Editing a nanobody against an ArnR1-like winged helix-turn-helix protein

The target is an ArnR1-like winged helix-turn-helix domain-containing protein from Spirosoma, possibly just one domain of it.

Target sequence: MIITFAQYCILTATYNGATASEVQCKTTLNPLMINFYLNELLKSGFVMIVEQKNTEPLRYEVSELGLIYIEDYERANPELVIRRATYEAGKQ

Starting nanobody, numbered sequentially like the target: EVQLQASGGGLVQPGGSLRLSCAASGIIVSSVIMSWYRQAPGKQREVVATILRDGGTYYQDSVEGRFTISRDMAKNTVYLQMNSLKPEDTAVYFCNALRVDGGITSYWGQGTQVTVSS

Computed backbone of the complex, before any changes:
Amino acid sequence: MIITFAQYCILTATYNGATASEVQCKTTLNPLMINFYLNELLKSGFVMIVEQKNTEPLRYEVSELGLIYIEDYERANPELVIRRATYEAGKQ
Amino acid sequence: EVQLQASGGGLVQPGGSLRLSCAASGIIVSSVIMSWYRQAPGKQREVVATILRDGGTYYQDSVEGRFTISRDMAKNTVYLQMNSLKPEDTAVYFCNALRVDGGITSYWGQGTQVTVSS
């Protein structure tokens, strides 16, 4: 399956866990797109729910399958690889 | 140092079978996400089969039912059993390890050529 740019943005936003509101802030996508795509990605197994407390919003994290699709998207879009390398350089 | 050594490619007639092997060193194959990719001439590299750390498997639609990914923990090796091969399966096949602890790191093996032709 080939993912869209919006799906790619949502998957990367959930790398270390995120609520739908946090994904909205990170991606600047409208709330309707975010909730729709999170539900579809959850059904497809590309994200998972990792923390669930009665009074807290759902937290989503990209699954191992989702990570493969992130890597595939970035390889097909070398411009993003340049941006990713900038972010990862700060980790070392 | 992580090294992935892919082998087992060759020339085969349509309907034939091949088994690809990816011997890993520097990582344990069950501690990472292992995948087989392929790249046909003039096309983008695409994932074909994946085995997750928990042993769950995923296949591209065009190969599901014909290809099987597996791993042998004793040999630290991942396999791709390819049955009912078609000319459309002709490509260079690559194994990939995706390490996801402390970040995301991708390691690639050398390609092995699979040619399906009469």

Every structure and binding effect described here is computed, and none has been measured.

1. What do the edits I33T in CDR1 and T50I in CDR2 do to the starting nanobody? Prediction: the effect is negative. The binder's Ile33 rests against the target's helical Glu64 and Ile68, and its Thr50 also meets Ile68. After the edits, the complex has no reliable modelled arrangement. Threonine may offer too little hydrophobic surface at 33, or isoleucine may crowd position 50. The starting design is kept.

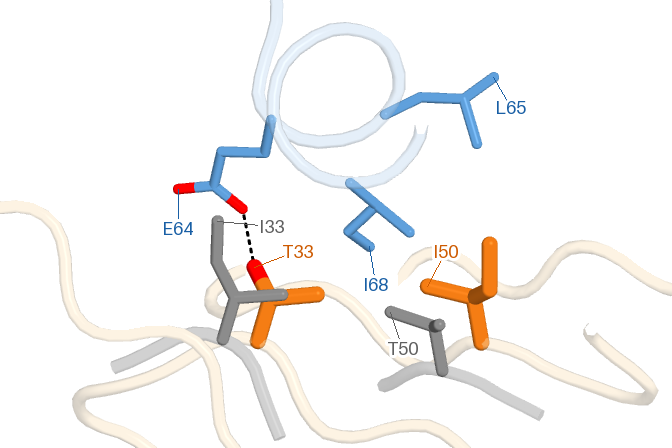
I33T and T50I near the target's Glu64, Leu65 and Ile68, with old side chains gray, new ones orange and target residues blue. In every panel, a dashed line is a polar contact in that particular model; the text follows the consensus of the predictions, so the two can differ.

2. How does the starting design respond to L98Y and G103M, both in CDR3? Prediction: it responds negatively. The binder's Leu98 lies against the target's Leu67 and Glu71, while Gly103 only grazes the target's Tyr15. The variant cannot be placed with confidence. Both edits add bulk, which the loop may have no room for, and neither is kept.

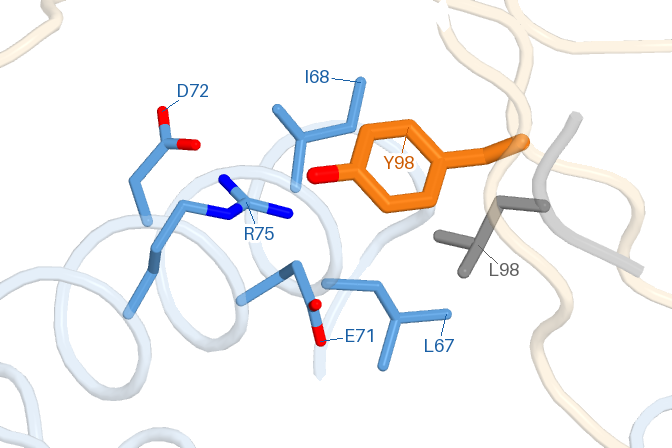
L98Y beside the target's Leu67, Ile68, Glu71, Asp72 and Arg75.

3. What follows from R53K and Y58V in CDR2? Prediction: a negative effect. The binder's Arg53 lies along the target's Glu64, forming a salt bridge and a backbone hydrogen bond with it. Its Tyr58 covers the target's Leu65 and Tyr69 and hydrogen-bonds to the latter. With the edits, the binding position is uncertain. Lysine keeps the charge but lacks arginine's broad guanidinium group, and valine has much less reach than tyrosine, so either could be responsible. The starting design stays.

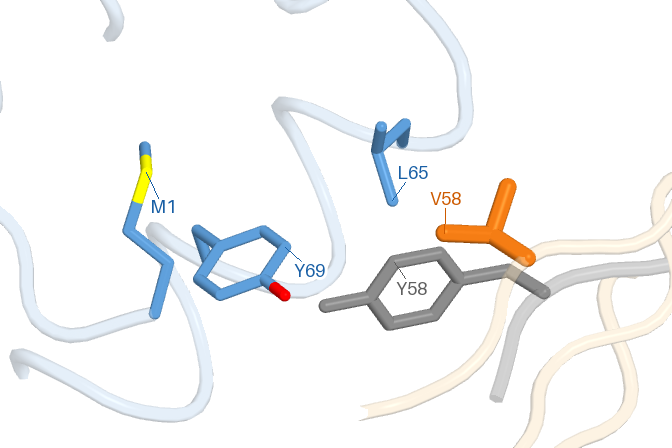
Y58V with the target's Met1, Leu65 and Tyr69.

4. What is the effect of L52N in CDR2 with L98W in CDR3? Prediction: the effect is negative, so both are dropped. The binder's Leu52 only skims the target's Glu64 and Leu65, while Leu98 sits on its Leu67 and Glu71. No dependable complex emerges. As in step 2, an aromatic ring at 98 may be too large, although the polar asparagine could also contribute.

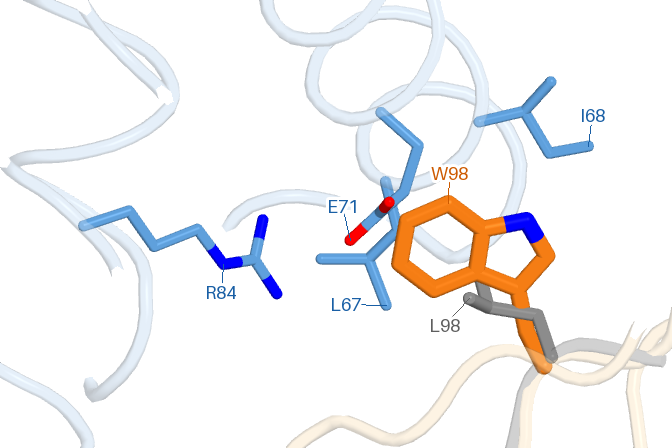
L98W overlaid on the earlier pose, near the target's Leu67, Ile68, Glu71 and Arg84.

5. How do L52V in CDR2 and I104L in CDR3 compare with the starting design? Prediction: the effect is strongly positive. The binder's Val52 settles against the target's Glu64, which leucine hardly reached. Where Ile104 met the target's Tyr15 and Glu71, Leu104 meets Leu67, Ile70 and Glu71. The binder's Ser106 gains a hydrogen bond to Glu71, although its Thr50 and Tyr58 stop resting against Ile68 and Tyr69, respectively. Leucine branches farther from the backbone than isoleucine, which may let it fit the hydrophobic patch on the helix, but the two edits share the credit. This becomes the best design so far.

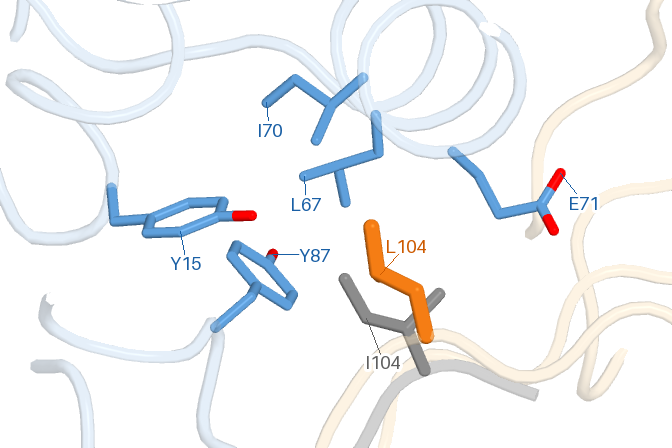
I104L, with the old binder overlaid on the new pose, among the target's Tyr15, Leu67, Ile70, Glu71 and Tyr87.

6. What happens when I33L and S35V are added in CDR1? Prediction: the pair has a positive effect. The binder's Ile33, by now touching the target's Glu64, Leu67 and Ile68, becomes a leucine that keeps Glu64 and Ile68. Val35 presses on Ile68, which serine only brushed, and a nonpolar side chain plausibly buries it better. Elsewhere, the binder's Thr50 regains Ile68 and its Tyr58 regains Tyr69. In exchange, its Tyr37 loses a hydrogen bond to the target's Asp72, Val47 leaves Ile68 and Leu98 leaves Leu67. Both edits are carried forward.

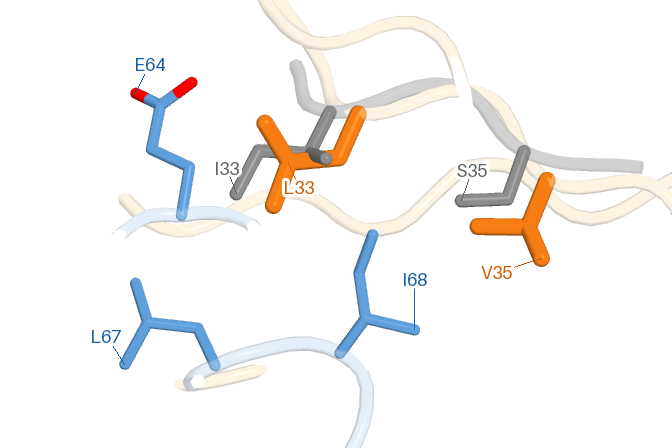
I33L and S35V facing the target's Glu64, Leu67 and Ile68.

7. How does the best design so far fare with R53Y in CDR2 and G102Q in CDR3? Prediction: the effect is strongly negative, and the edits are discarded. The variant has no trustworthy placement. Tyrosine cannot reproduce the salt bridge from the binder's Arg53 to the target's Glu64. Gly102 has no lasting target contact to lose, so the missing arginine is the likelier cause, though glutamine might alter the loop.

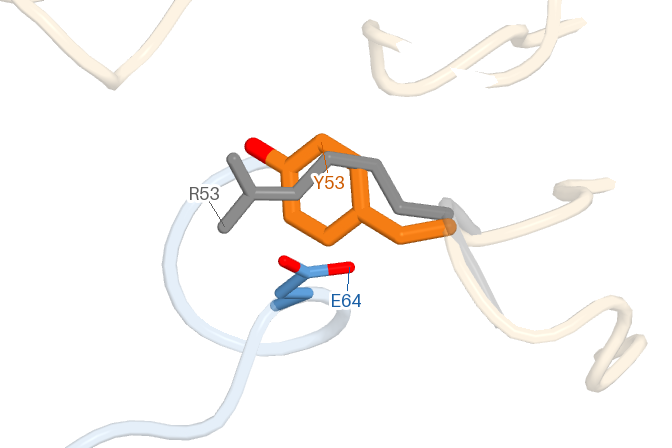
R53Y overlaid on the earlier pose, beside the target's Glu64.

8. What about R53Q in CDR2 with V100I in CDR3? Prediction: a large negative effect. The binder's Arg53 pairs with the target's Glu64 and its Val100 leans on Leu67, but the edited complex is too uncertain to show new contacts. Glutamine can hydrogen-bond yet carries no charge, and isoleucine could crowd Leu67. Neither edit is kept.

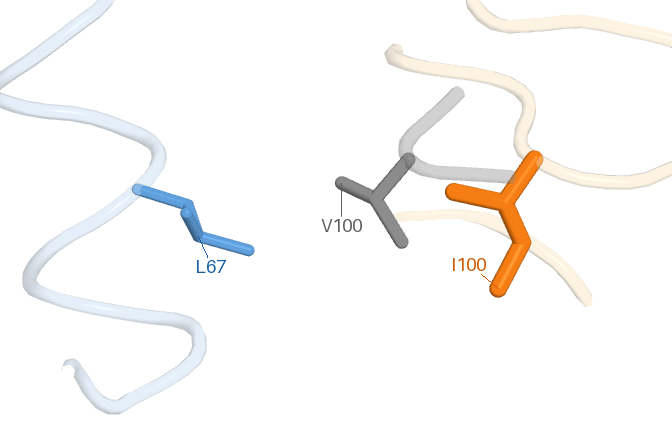
V100I overlaid on the earlier pose, next to the target's Leu67.

9. Do G56S in CDR2 and G102N in CDR3 change anything? Prediction: the effect is about neutral. Neither binder glycine makes a sustained target contact, nor does Ser56, and Asn102 only brushes the target's Tyr15, Glu88 and Lys91. The binder's Tyr58 slips off the target's Tyr69. These peripheral positions seem to tolerate small polar residues without benefit, and the step 6 design stays.

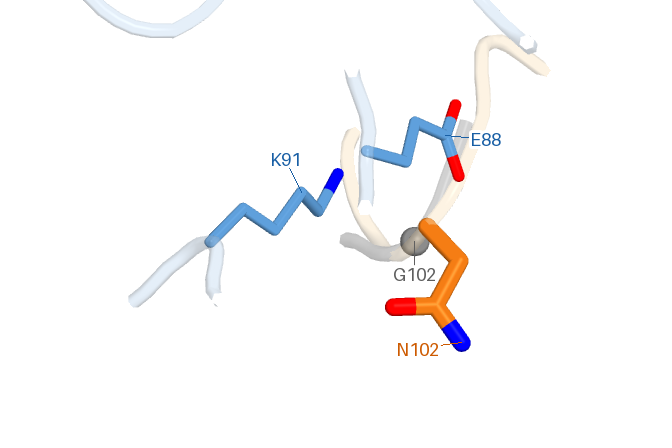
G102N near the target's Glu88 and Lys91.

10. What comes of combining R53Q with L104F in CDR3? Prediction: the outcome is sharply negative. The binder's Leu104 nestles among the target's Leu67, Ile70, Glu71 and Arg84, a space that may be too tight for phenylalanine. However, the charge facing the target's Glu64 is also removed, as in step 8, so the ring cannot be judged alone. The variant finds no convincing position and is set aside.

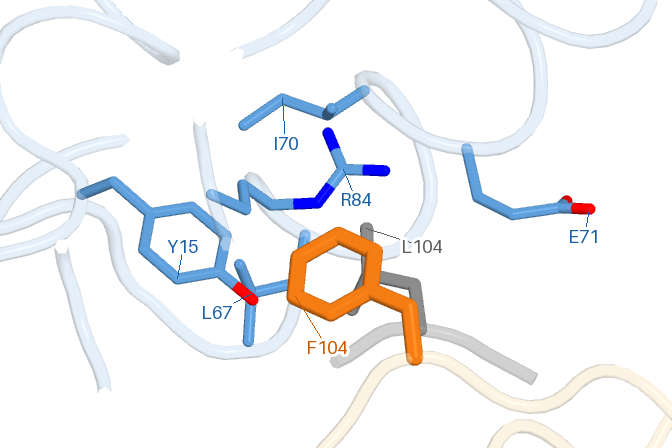
L104F overlaid on the earlier pose, among the target's Tyr15, Leu67, Ile70, Glu71 and Arg84.

11. What do G103I and L104K do in CDR3? Prediction: their effect is strongly negative. The binder's Lys104 forms salt bridges with the target's Glu71 and Glu74 but gives up leucine's fit against Leu67, Ile70 and Arg84. Ile103 loses glycine's faint touch on the target's Tyr15. The binder's Ser106 also loses its hydrogen bond to Glu71, and its Tyr58 leaves Tyr69. Exposed salt bridges probably do not repay the lost hydrophobic burial, though replacing the flexible glycine may matter too. Both edits are dropped.

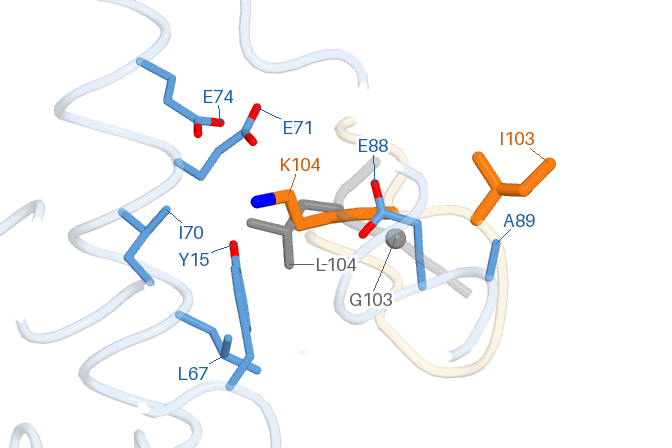
L104K and G103I near the target's Tyr15, Leu67, Ile70, Glu71 and Glu74.

12. How do L33M in CDR1 and L98V in CDR3 turn out? Prediction: the effect is large and negative. Both binder leucines flank the target's Ile68, with Leu33 also on Glu64 and Leu98 on Glu71. Their replacements leave the complex poorly defined. Methionine is more flexible and valine shorter, which suggests that shape matters here as well as hydrophobicity. The leucines stay.

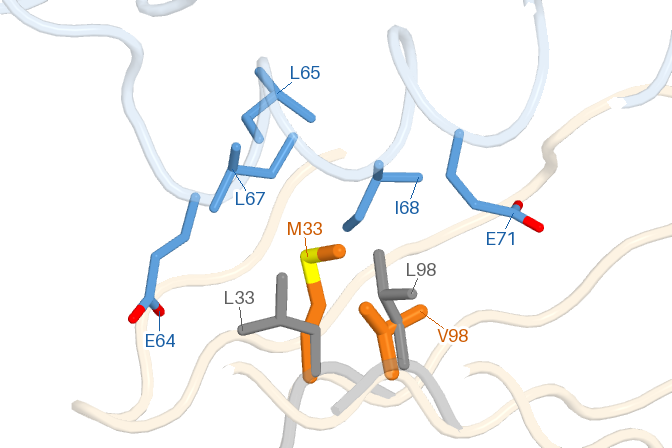
L33M and L98V overlaid on the earlier pose, by the target's Glu64, Leu67, Ile68 and Glu71.

13. What results from R53N in CDR2 and L104Q in CDR3? Prediction: a strongly negative effect, with no secure placement. Asparagine is short and uncharged, so it cannot match the hold of the binder's Arg53 on the target's Glu64. Glutamine puts a polar amide where Leu104 covered the target's Leu67 and Ile70. Either could explain the result, and neither is kept.

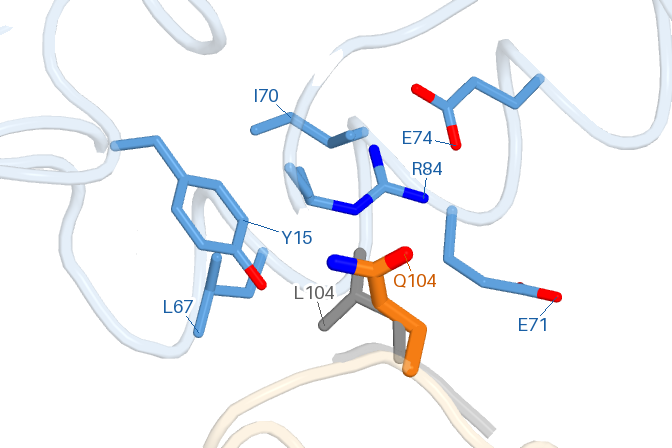
L104Q overlaid on the earlier pose, near the target's Leu67, Ile70, Glu71 and Arg84.

14. How does the binder take T50Y and Y58D in CDR2? Prediction: the effect is markedly negative. The binder's Thr50 touches the target's Ile68, and its Tyr58 lies over Leu65 and Tyr69, whereas the variant's contacts cannot be established. Tyrosine may overfill position 50, and aspartate brings negative charge to a largely nonpolar patch. The step 6 design remains the best design so far.

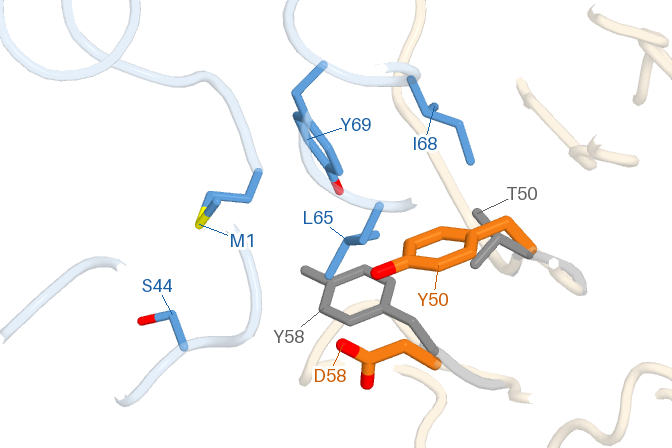
T50Y and Y58D overlaid on the earlier pose, near the target's Leu65, Ile68 and Tyr69.

15. What is the effect of S31A in CDR1 with Y58H in CDR2? Prediction: the effect is positive, and both are carried forward. Binder position 31 has no persistent target contact before or after. His58 keeps tyrosine's contact with the target's Leu65 but not with Tyr69. A smaller ring appears to suffice, but the contacts do not explain the gain, and neither edit is tested alone.

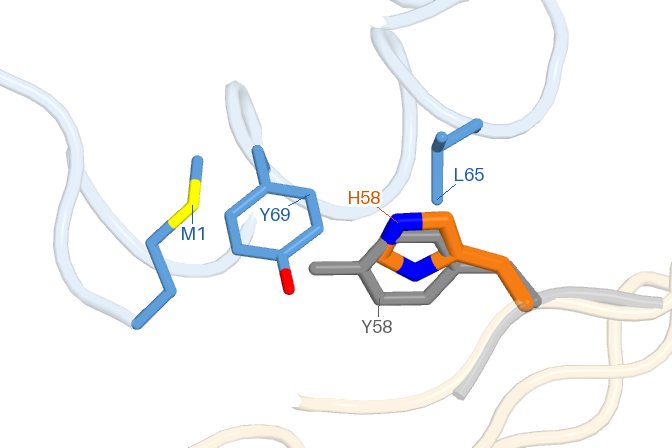
Y58H with the target's Met1, Leu65 and Tyr69.

16. What happens with T50E and R53T in CDR2? Prediction: the effect is heavily negative, so neither is kept. Glutamate puts a charge where the binder's Thr50 met the target's hydrophobic Ile68, and threonine removes Arg53's salt bridge to Glu64. Either change could be why no reliable complex is found.

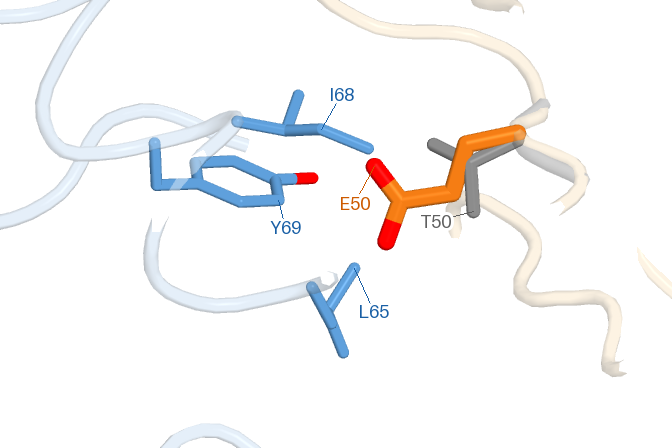
T50E overlaid on the earlier pose, beside the target's Leu65, Ile68 and Tyr69.

The best design overall comes from step 15 and carries S31A, I33L, S35V, L52V, Y58H and I104L. Its interface is modelled with confidence, and its predicted binding is far better than that of the starting nanobody.

Final sequence: EVQLQASGGGLVQPGGSLRLSCAASGIIVSAVLMVWYRQAPGKQREVVATIVRDGGTHYQDSVEGRFTISRDMAKNTVYLQMNSLKPEDTAVYFCNALRVDGGLTSYWGQGTQVTVSS

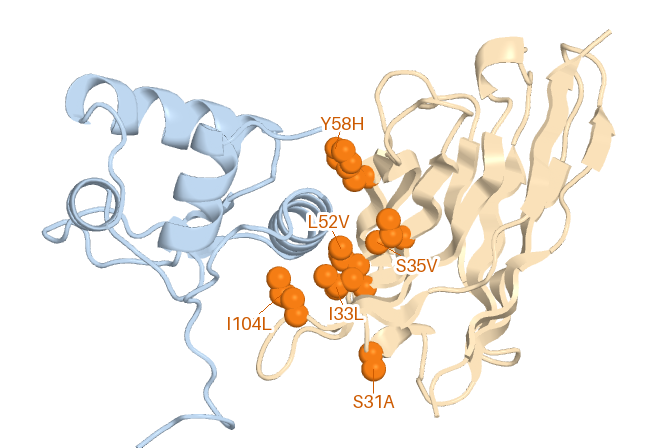
The whole final complex, with the target pale blue, the binder pale orange and the side chains that differ from the start as orange spheres.

The predictions favor a binder that covers the target's helical surface from Glu64 to Arg75 with closely fitting, mostly aliphatic side chains. The binder's Leu33, Val35, Thr50 and Leu98 surround the target's Ile68. Its Val100 meets Leu67, and Leu104 sits among Leu67, Ile70, Glu71 and Arg84. A ring at binder position 58, histidine in the best design, covers the target's Leu65.

For polar contacts, the predictions favor the binder's Arg53 paired with the target's Glu64, with Val52 alongside, and Ser106 hydrogen-bonded to Glu71. In the framework, the binder's Tyr37 lies against the target's Asp72 and hydrogen-bonds to Arg75, while Trp108 rests on Arg75, Val47 on Tyr69 and Gln44 on Ile2. The binder's Arg45 sits near the like-charged Arg75, a possible weakness that no step tests.

Because every step pairs edits, the warnings about single positions are inferences. The most consistent is to keep the binder's Arg53, since every variant lacking it fares worse, even with lysine. The predictions also disfavor aromatic rings or valine at 98, polar or bulkier residues at 104, larger or charged ones at 50, threonine or methionine at 33, and valine or aspartate at 58.